# Minibinder variants against a Bacteroidota plasmid stabilization system protein

The target was a plasmid stabilization system protein from Bacteroidota, or possibly one domain of it.

Target sequence: MDRKVKISKTAEKKVSELLDYLQENWSLKVKLDFVKKLDKSIDLIKNDPNIFPESDKKLGLYKCVISKQTTMYYRFNSKTIFIVTIFDNRQNPSKLKREV

Starting binder sequence: FFDEENYNPAERKVMRKIRRMLRREGIDVDKMGSQQALFILADLKRLKRKGLSAEEAKIIRKIVRKKLN

The predicted pose of the binder on its target:
Amino acid sequence: MDRKVKISKTAEKKVSELLDYLQENWSLKVKLDFVKKLDKSIDLIKNDPNIFPESDKKLGLYKCVISKQTTMYYRFNSKTIFIVTIFDNRQNPSKLKREV
Amino acid sequence: FFDEENYNPAERKVMRKIRRMLRREGIDVDKMGSQQALFILADLKRLKRKGLSAEEAKIIRKIVRKKLN
């Protein structure tokens, strides 16, 4: 049975900001392609949350690289996948610590 | 996503409004399949700037977060 997915307020805000950026500075197609990648990544985690490596930033925090520029950080238990944040890979690591 | 049999009239009205708003921009949410809920959730802030009310956003946010489970 697939786990439920909960998206944090931080992750929701980050995705919203990224989609605005992609549509404004690139194209609708690039925006939709990112949503497809994110959806595929979430589906993989639902099926096997151990498929991606544990992050060395905090115990029990896992990371999934969605694209060259973005990484999804998540936690899970037997019932739920918790999407903690979506992070730009080029950002200052101290900003990531504040988000996780 | 938008199976109207599962929603009350107010929810259906919001769903139709969002479908119309997106179609005007060349986005057919009905063709997105499993991506529909994630896309709408992530696009809500922009939709609010385009005319979706705060109450309408509350309604659709609840629906799409439930669908993501």

All structures and outcomes below were computed, and none was confirmed by experiment.

1. The binder variant with Leu41 to Lys and Arg61 to Glu was predicted to lose affinity relative to the starting baseline. Both original residues had met target Glu12, Leu41 through packing and Arg61 through a salt bridge. The variant could not be placed reliably, but a glutamate at position 61 would plausibly repel that acid.

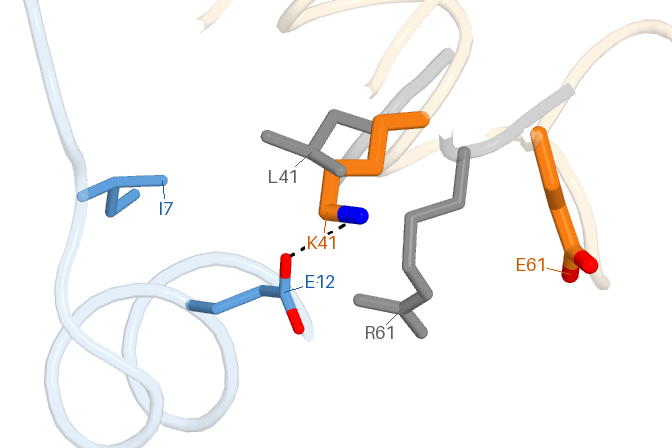
Binder Leu41 to Lys and Arg61 to Glu near target Ile7 and Glu12, with old side chains gray, new ones orange and target residues blue. Dashes in these pictures mark polar contacts in a single prediction; some don't hold up in repeat predictions, and the text doesn't count them.

2. The variant with Gly26 to Ile, Arg49 to Ile and Leu68 to Met was modelled as a much weaker binder than the baseline. Binder Gly26 had made no consistent contact, while Arg49 had paired with target Asp20 and Leu68 had rested against target Ile7. Isoleucine cannot form a salt bridge, which may explain part of the drop, although the new binding geometry was uncertain.

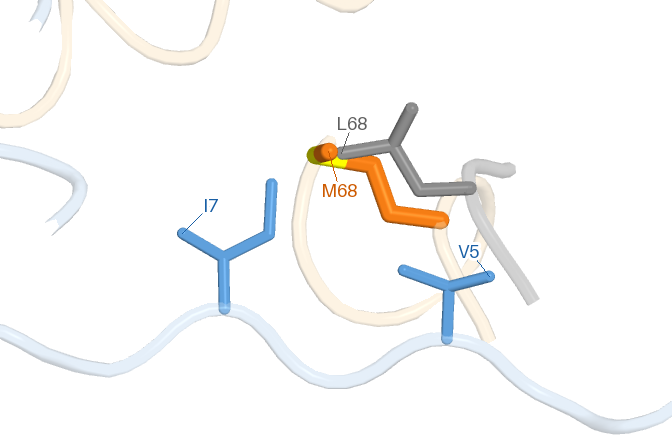
Binder Leu68 to Met, overlaid on the baseline pose, with target Val5 and Ile7.

3. Introducing Arg65 to Phe and Leu68 to Val gave looser predicted binding. Binder Arg65 had formed a salt bridge with target Glu12 and a hydrogen bond to the backbone of target Ile7, and a phenyl ring can supply neither. Valine might also fall short of Ile7, which binder Leu68 had reached. No dependable structure was available to check either idea.

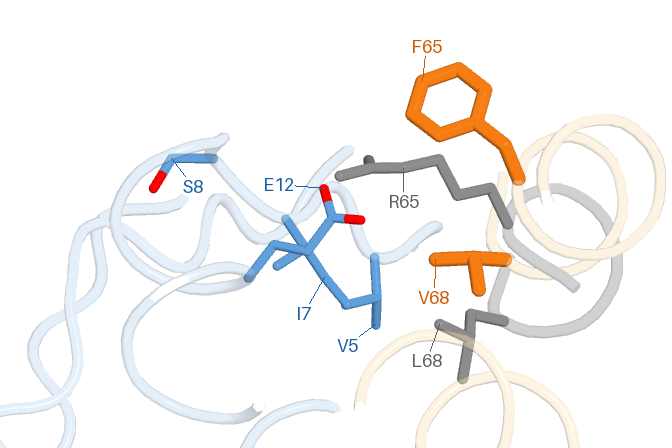
Binder Arg65 to Phe and Leu68 to Val, with target Val5, Ile7, Ser8 and Glu12.

4. Ile27 to Val, Leu38 to Val and Asn69 to Tyr in the binder were expected to lower affinity sharply. Binder Ile27 had lain against target Leu28, binder Leu38 against target Leu38 and Asp39, and binder Asn69 against target Lys4. The shorter valines may have left gaps in this packing, but the variant's placement was unresolved and the tyrosine's part unknown.

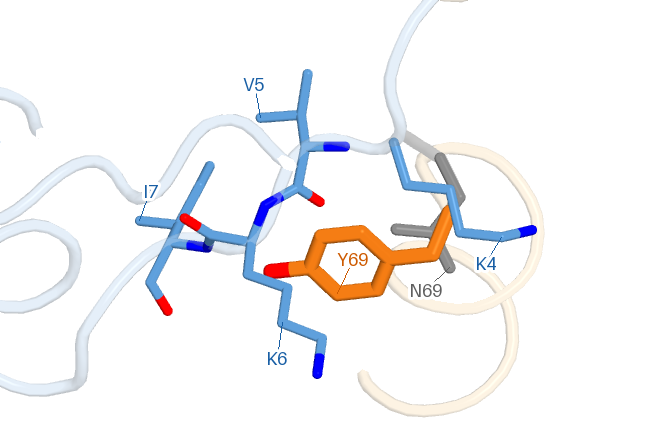
Binder Asn69 to Tyr, overlaid on the baseline pose, with target Lys4, Val5, Lys6 and Ile7.

5. The Arg49 to Ile and Leu68 to Tyr variant lost much of its predicted affinity. It had no well-defined position on the target. The salt bridge from binder Arg49 to target Asp20 was again removed, and a bulky tyrosine may have fitted poorly where leucine had met target Ile7.

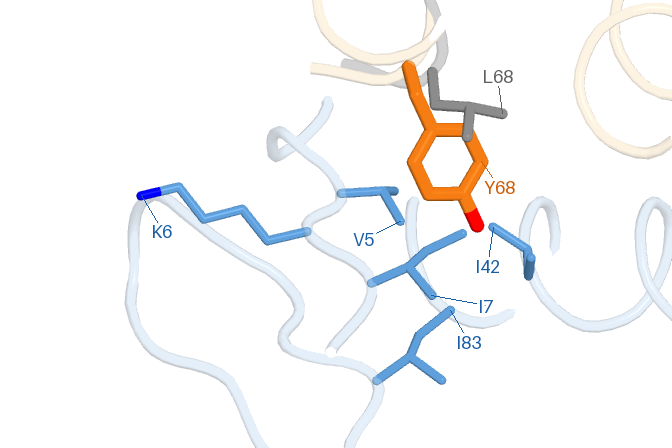
Binder Leu68 to Tyr, overlaid on the baseline pose, with target Val5, Ile7, Ile42 and Ile83.

6. The Leu38 to Met and Phe39 to Leu variant was predicted to be a stronger binder than the baseline. Binder Met38 kept the contact with target Leu38 and exchanged target Asp39 for Ile7. Binder Leu39 stayed against target Leu32 and Val35 but gave up the phenylalanine's contact with Lys31. Both side chains now packed against nonpolar partners, which suggests that flexible aliphatic groups suited this patch. Neither was tested alone, and both were carried into the new baseline.

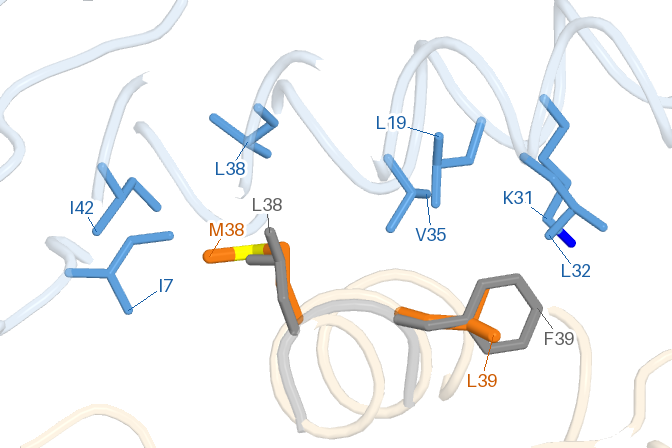
Binder Leu38 to Met and Phe39 to Leu, with target Ile7, Lys31, Leu32, Val35 and Leu38.

7. With Gln35 to Leu and Arg61 to Glu introduced, modelled binding became far looser. Binder Gln35 had sat against target Val35, Lys36 and Asp39, a partly charged surface where leucine offers no side-chain hydrogen bonds. Binder Glu61 again put an acid in place of a salt-bridge partner of target Glu12. Either could have mattered, and no trustworthy pose emerged.

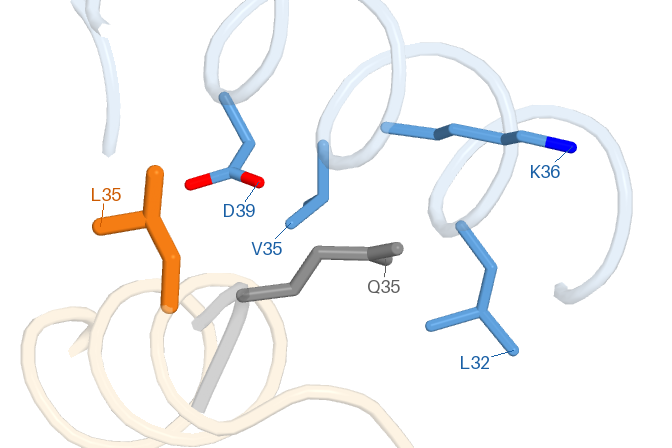
Binder Gln35 to Leu, overlaid on the baseline pose, with target Leu32, Val35, Lys36 and Asp39.

8. Glu25 to Asp, Arg46 to Gln and Leu68 to Phe in the binder were expected to reduce affinity greatly. Binder Arg46 had packed against and hydrogen-bonded to target Gln23, despite lying near the like charge of target Lys31. Binder Glu25 had only grazed target Gln23 and Leu28, as Leu68 had target Val5, Ile7 and Lys46. Any relief of repulsion was apparently outweighed, though the structure was too uncertain to show how.

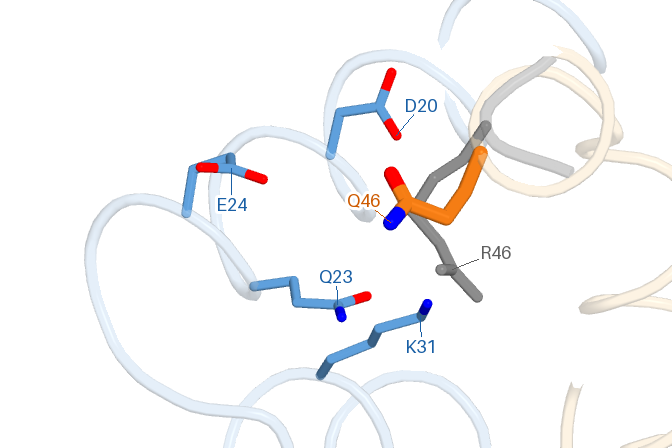
Binder Arg46 to Gln, overlaid on the baseline pose, with target Asp20, Gln23, Glu24 and Lys31.

9. The variant with Glu25 to Phe, Lys45 to Ile and Leu68 to Val showed a large loss of computed affinity. All the replaced residues had made only marginal contact, in the case of binder Lys45 with target Ser16 and Asp20. The variant could not be positioned with confidence, and the contacts did not explain the drop.

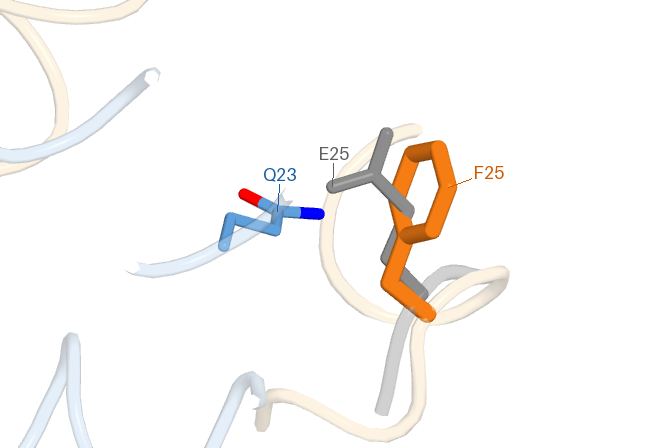
Binder Glu25 to Phe, overlaid on the baseline pose, with target Gln23.

10. The Glu25 to Met and Gln35 to His variant was a far weaker predicted binder than the baseline. Binder Glu25, in the first helix, had brushed target Gln23 and Leu28, while Gln35, in the second, had leaned on target Val35, Lys36 and Asp39. Without a reliable new arrangement, the loss could not be assigned to either replacement.

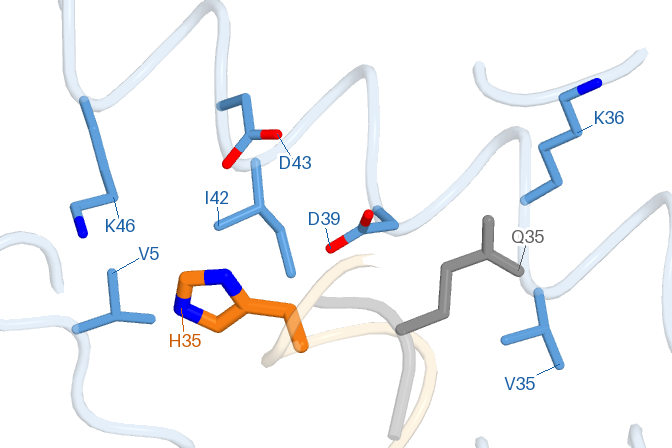
Binder Gln35 to His, with target residues including Val35, Lys36, Asp39 and Ile42.

11. Introducing Gln35 to His, Gln36 to Val and Arg61 to Lys produced much tighter predicted binding. Binder His35 packed against target Lys36, Asp39 and Lys40 and hydrogen-bonded to Asp39. Binder Val36, like the glutamine before it, had no lasting contact, and Lys61 only skimmed target Glu12, so that salt bridge was lost. Elsewhere, binder Met32 gained packing with target Leu32 and Lys36, and Met38 traded target Ile7 for Val35. Binder Ser34 lost its hydrogen bond to target Asp39, and Leu41 its packing with target Glu12. A ring that both packs and hydrogen-bonds plausibly suited this surface, but His35 had also been in variant 10, so the gain seemed to depend on the combination. All three replacements entered the baseline.

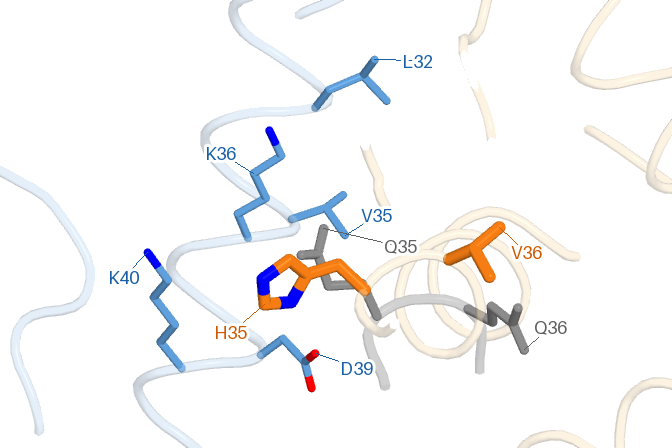
Binder Gln35 to His and Gln36 to Val, with target Leu32, Val35, Lys36, Asp39 and Lys40.

12. Ser34 to His and Leu68 to Asp in the binder were expected to weaken affinity severely. Binder Ser34 had been in faint contact with target Asp39, whereas Leu68 had packed against target Val5 and made a backbone hydrogen bond to target Lys46. Burying aspartate beside Val5 would probably be costly, and histidine may have crowded position 34, but the pose remained undetermined.

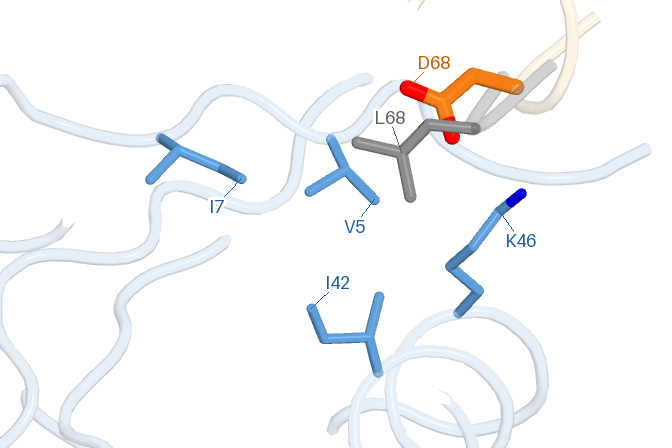
Binder Leu68 to Asp, overlaid on the baseline pose, with target Val5, Ile7, Ile42 and Lys46.

13. The variant with His35 to Leu, Met38 to Tyr and Lys50 to Glu was predicted to lose a great deal of affinity, and it adopted a different pose. Binder residue 35 left target Lys36, Asp39 and Lys40 for Val5, Ile7 and Ile42. Binder residue 38 left target Val35, Leu38 and Asp39 to pack against and hydrogen-bond to Glu12. Binder Glu50 grazed target Gln23, where lysine had made no stable contact. These new contacts apparently did not compensate for those lost along the target helix.

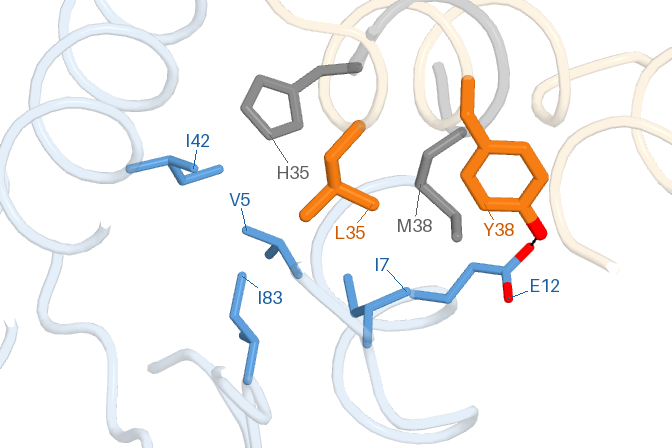
Binder His35 to Leu and Met38 to Tyr, with the old binder overlaid on the new pose beside target Val5, Ile7, Glu12 and Ile42.

14. The Met38 to Gly and Leu41 to Gln variant was computed to be a much weaker binder than the baseline. Binder Met38 had nestled against target Val35, Leu38 and Asp39, while Leu41 had scarcely reached target Ile7. Glycine removes the side chain and tends to destabilize helices, making it a likely contributor, although no credible pose was obtained.

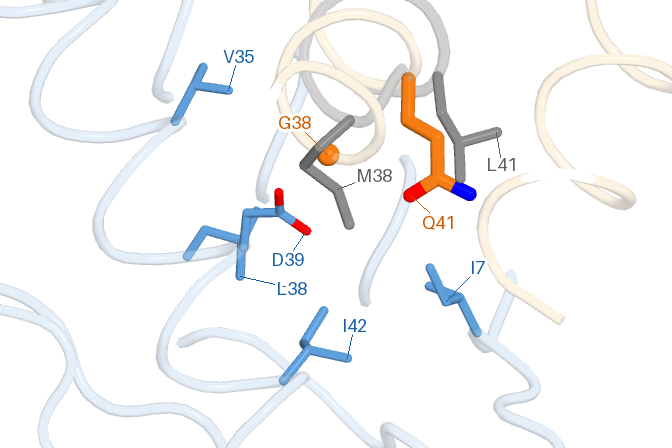
Binder Met38 to Gly and Leu41 to Gln, overlaid on the baseline pose, with target Ile7, Val35, Leu38 and Asp39.

15. When Asp43 to Glu and Leu68 to Glu were introduced, predicted binding loosened greatly. Binder Asp43 had packed against target Leu19 and formed a salt bridge with Lys31, close to the like charge of target Asp20. A longer acid may have upset that balance, and binder Glu68 put a charge where leucine had met target Val5. The modelled complex was too uncertain to confirm either reading.

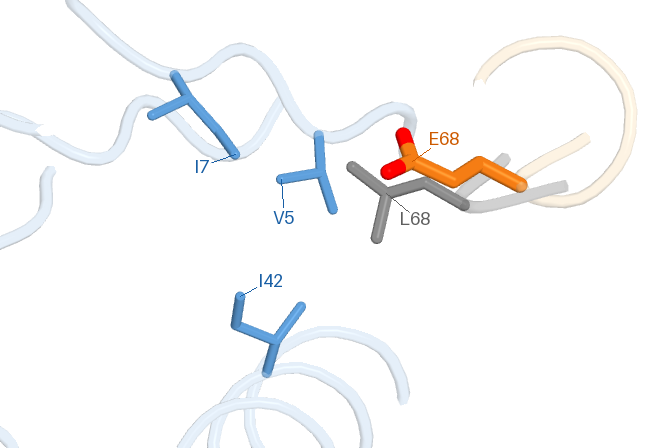
Binder Leu68 to Glu, overlaid on the baseline pose, with target Val5, Ile7 and Ile42.

16. Glu25 to Arg, Met38 to Ala and Leu41 to Ala in the binder were expected to lower affinity steeply. Binder residue 25 still only brushed target Leu28, and neither alanine held a contact. The pose shifted: binder Met32 moved from target Leu32 and Lys36 to Val35, and binder Gly33 made a backbone hydrogen bond to target Asp39. Binder His35 left target Lys36 and hydrogen-bonded to the Val5 backbone. Losing the methionine's packing may have let the binder slide.

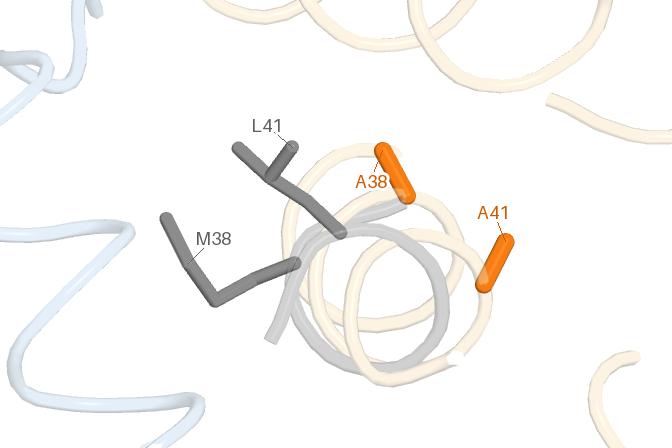
Binder Met38 to Ala and Leu41 to Ala, with the old binder overlaid on the new pose.

The best design overall was variant 11, which carried Gln35 to His, Gln36 to Val, Leu38 to Met, Phe39 to Leu and Arg61 to Lys. It was predicted to bind far more strongly than the starting design, and its interface was modelled with confidence.

Final binder sequence: FFDEENYNPAERKVMRKIRRMLRREGIDVDKMGSHVAMLILADLKRLKRKGLSAEEAKIIKKIVRKKLN

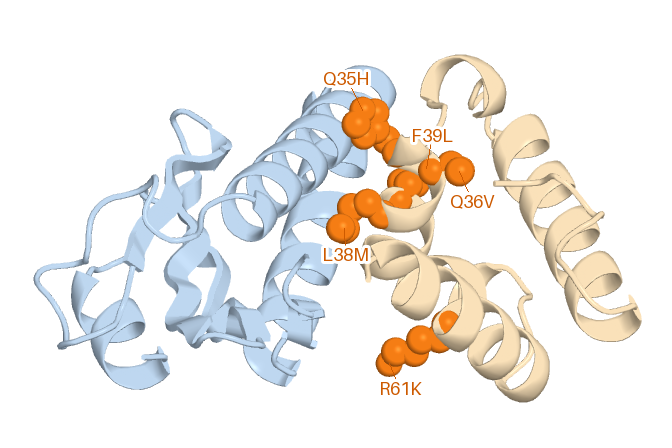
The final complex, with the target pale blue, the binder pale orange and side chains that differ from the start as orange spheres.

The predictions favored aliphatic packing along the target surface formed by Leu28, Leu32, Val35 and Leu38, supplied by binder Ile27, Met32, Met38 and Leu39. Beside this patch they favored binder His35 hydrogen-bonding to target Asp39, at least when binder Val36 and Lys61 accompanied it. Complementary charges flanked the packing, with binder Asp43, Arg49 and Arg65 paired respectively with target Lys31, Asp20 and Glu12. At the binder's C-terminus, Leu68 and Asn69 held the target strand at Val5 and Lys4.

The predictions disfavored variants with a small residue or tyrosine at binder position 38, leucine at 35, glutamate at 61, or a nonpolar residue in place of Arg49 or Arg65. Every variant that replaced binder Glu25, Leu41 or Leu68 also fell behind its baseline. Because replacements were always made in groups, these preferences describe combinations and do not establish the effect of any single side chain.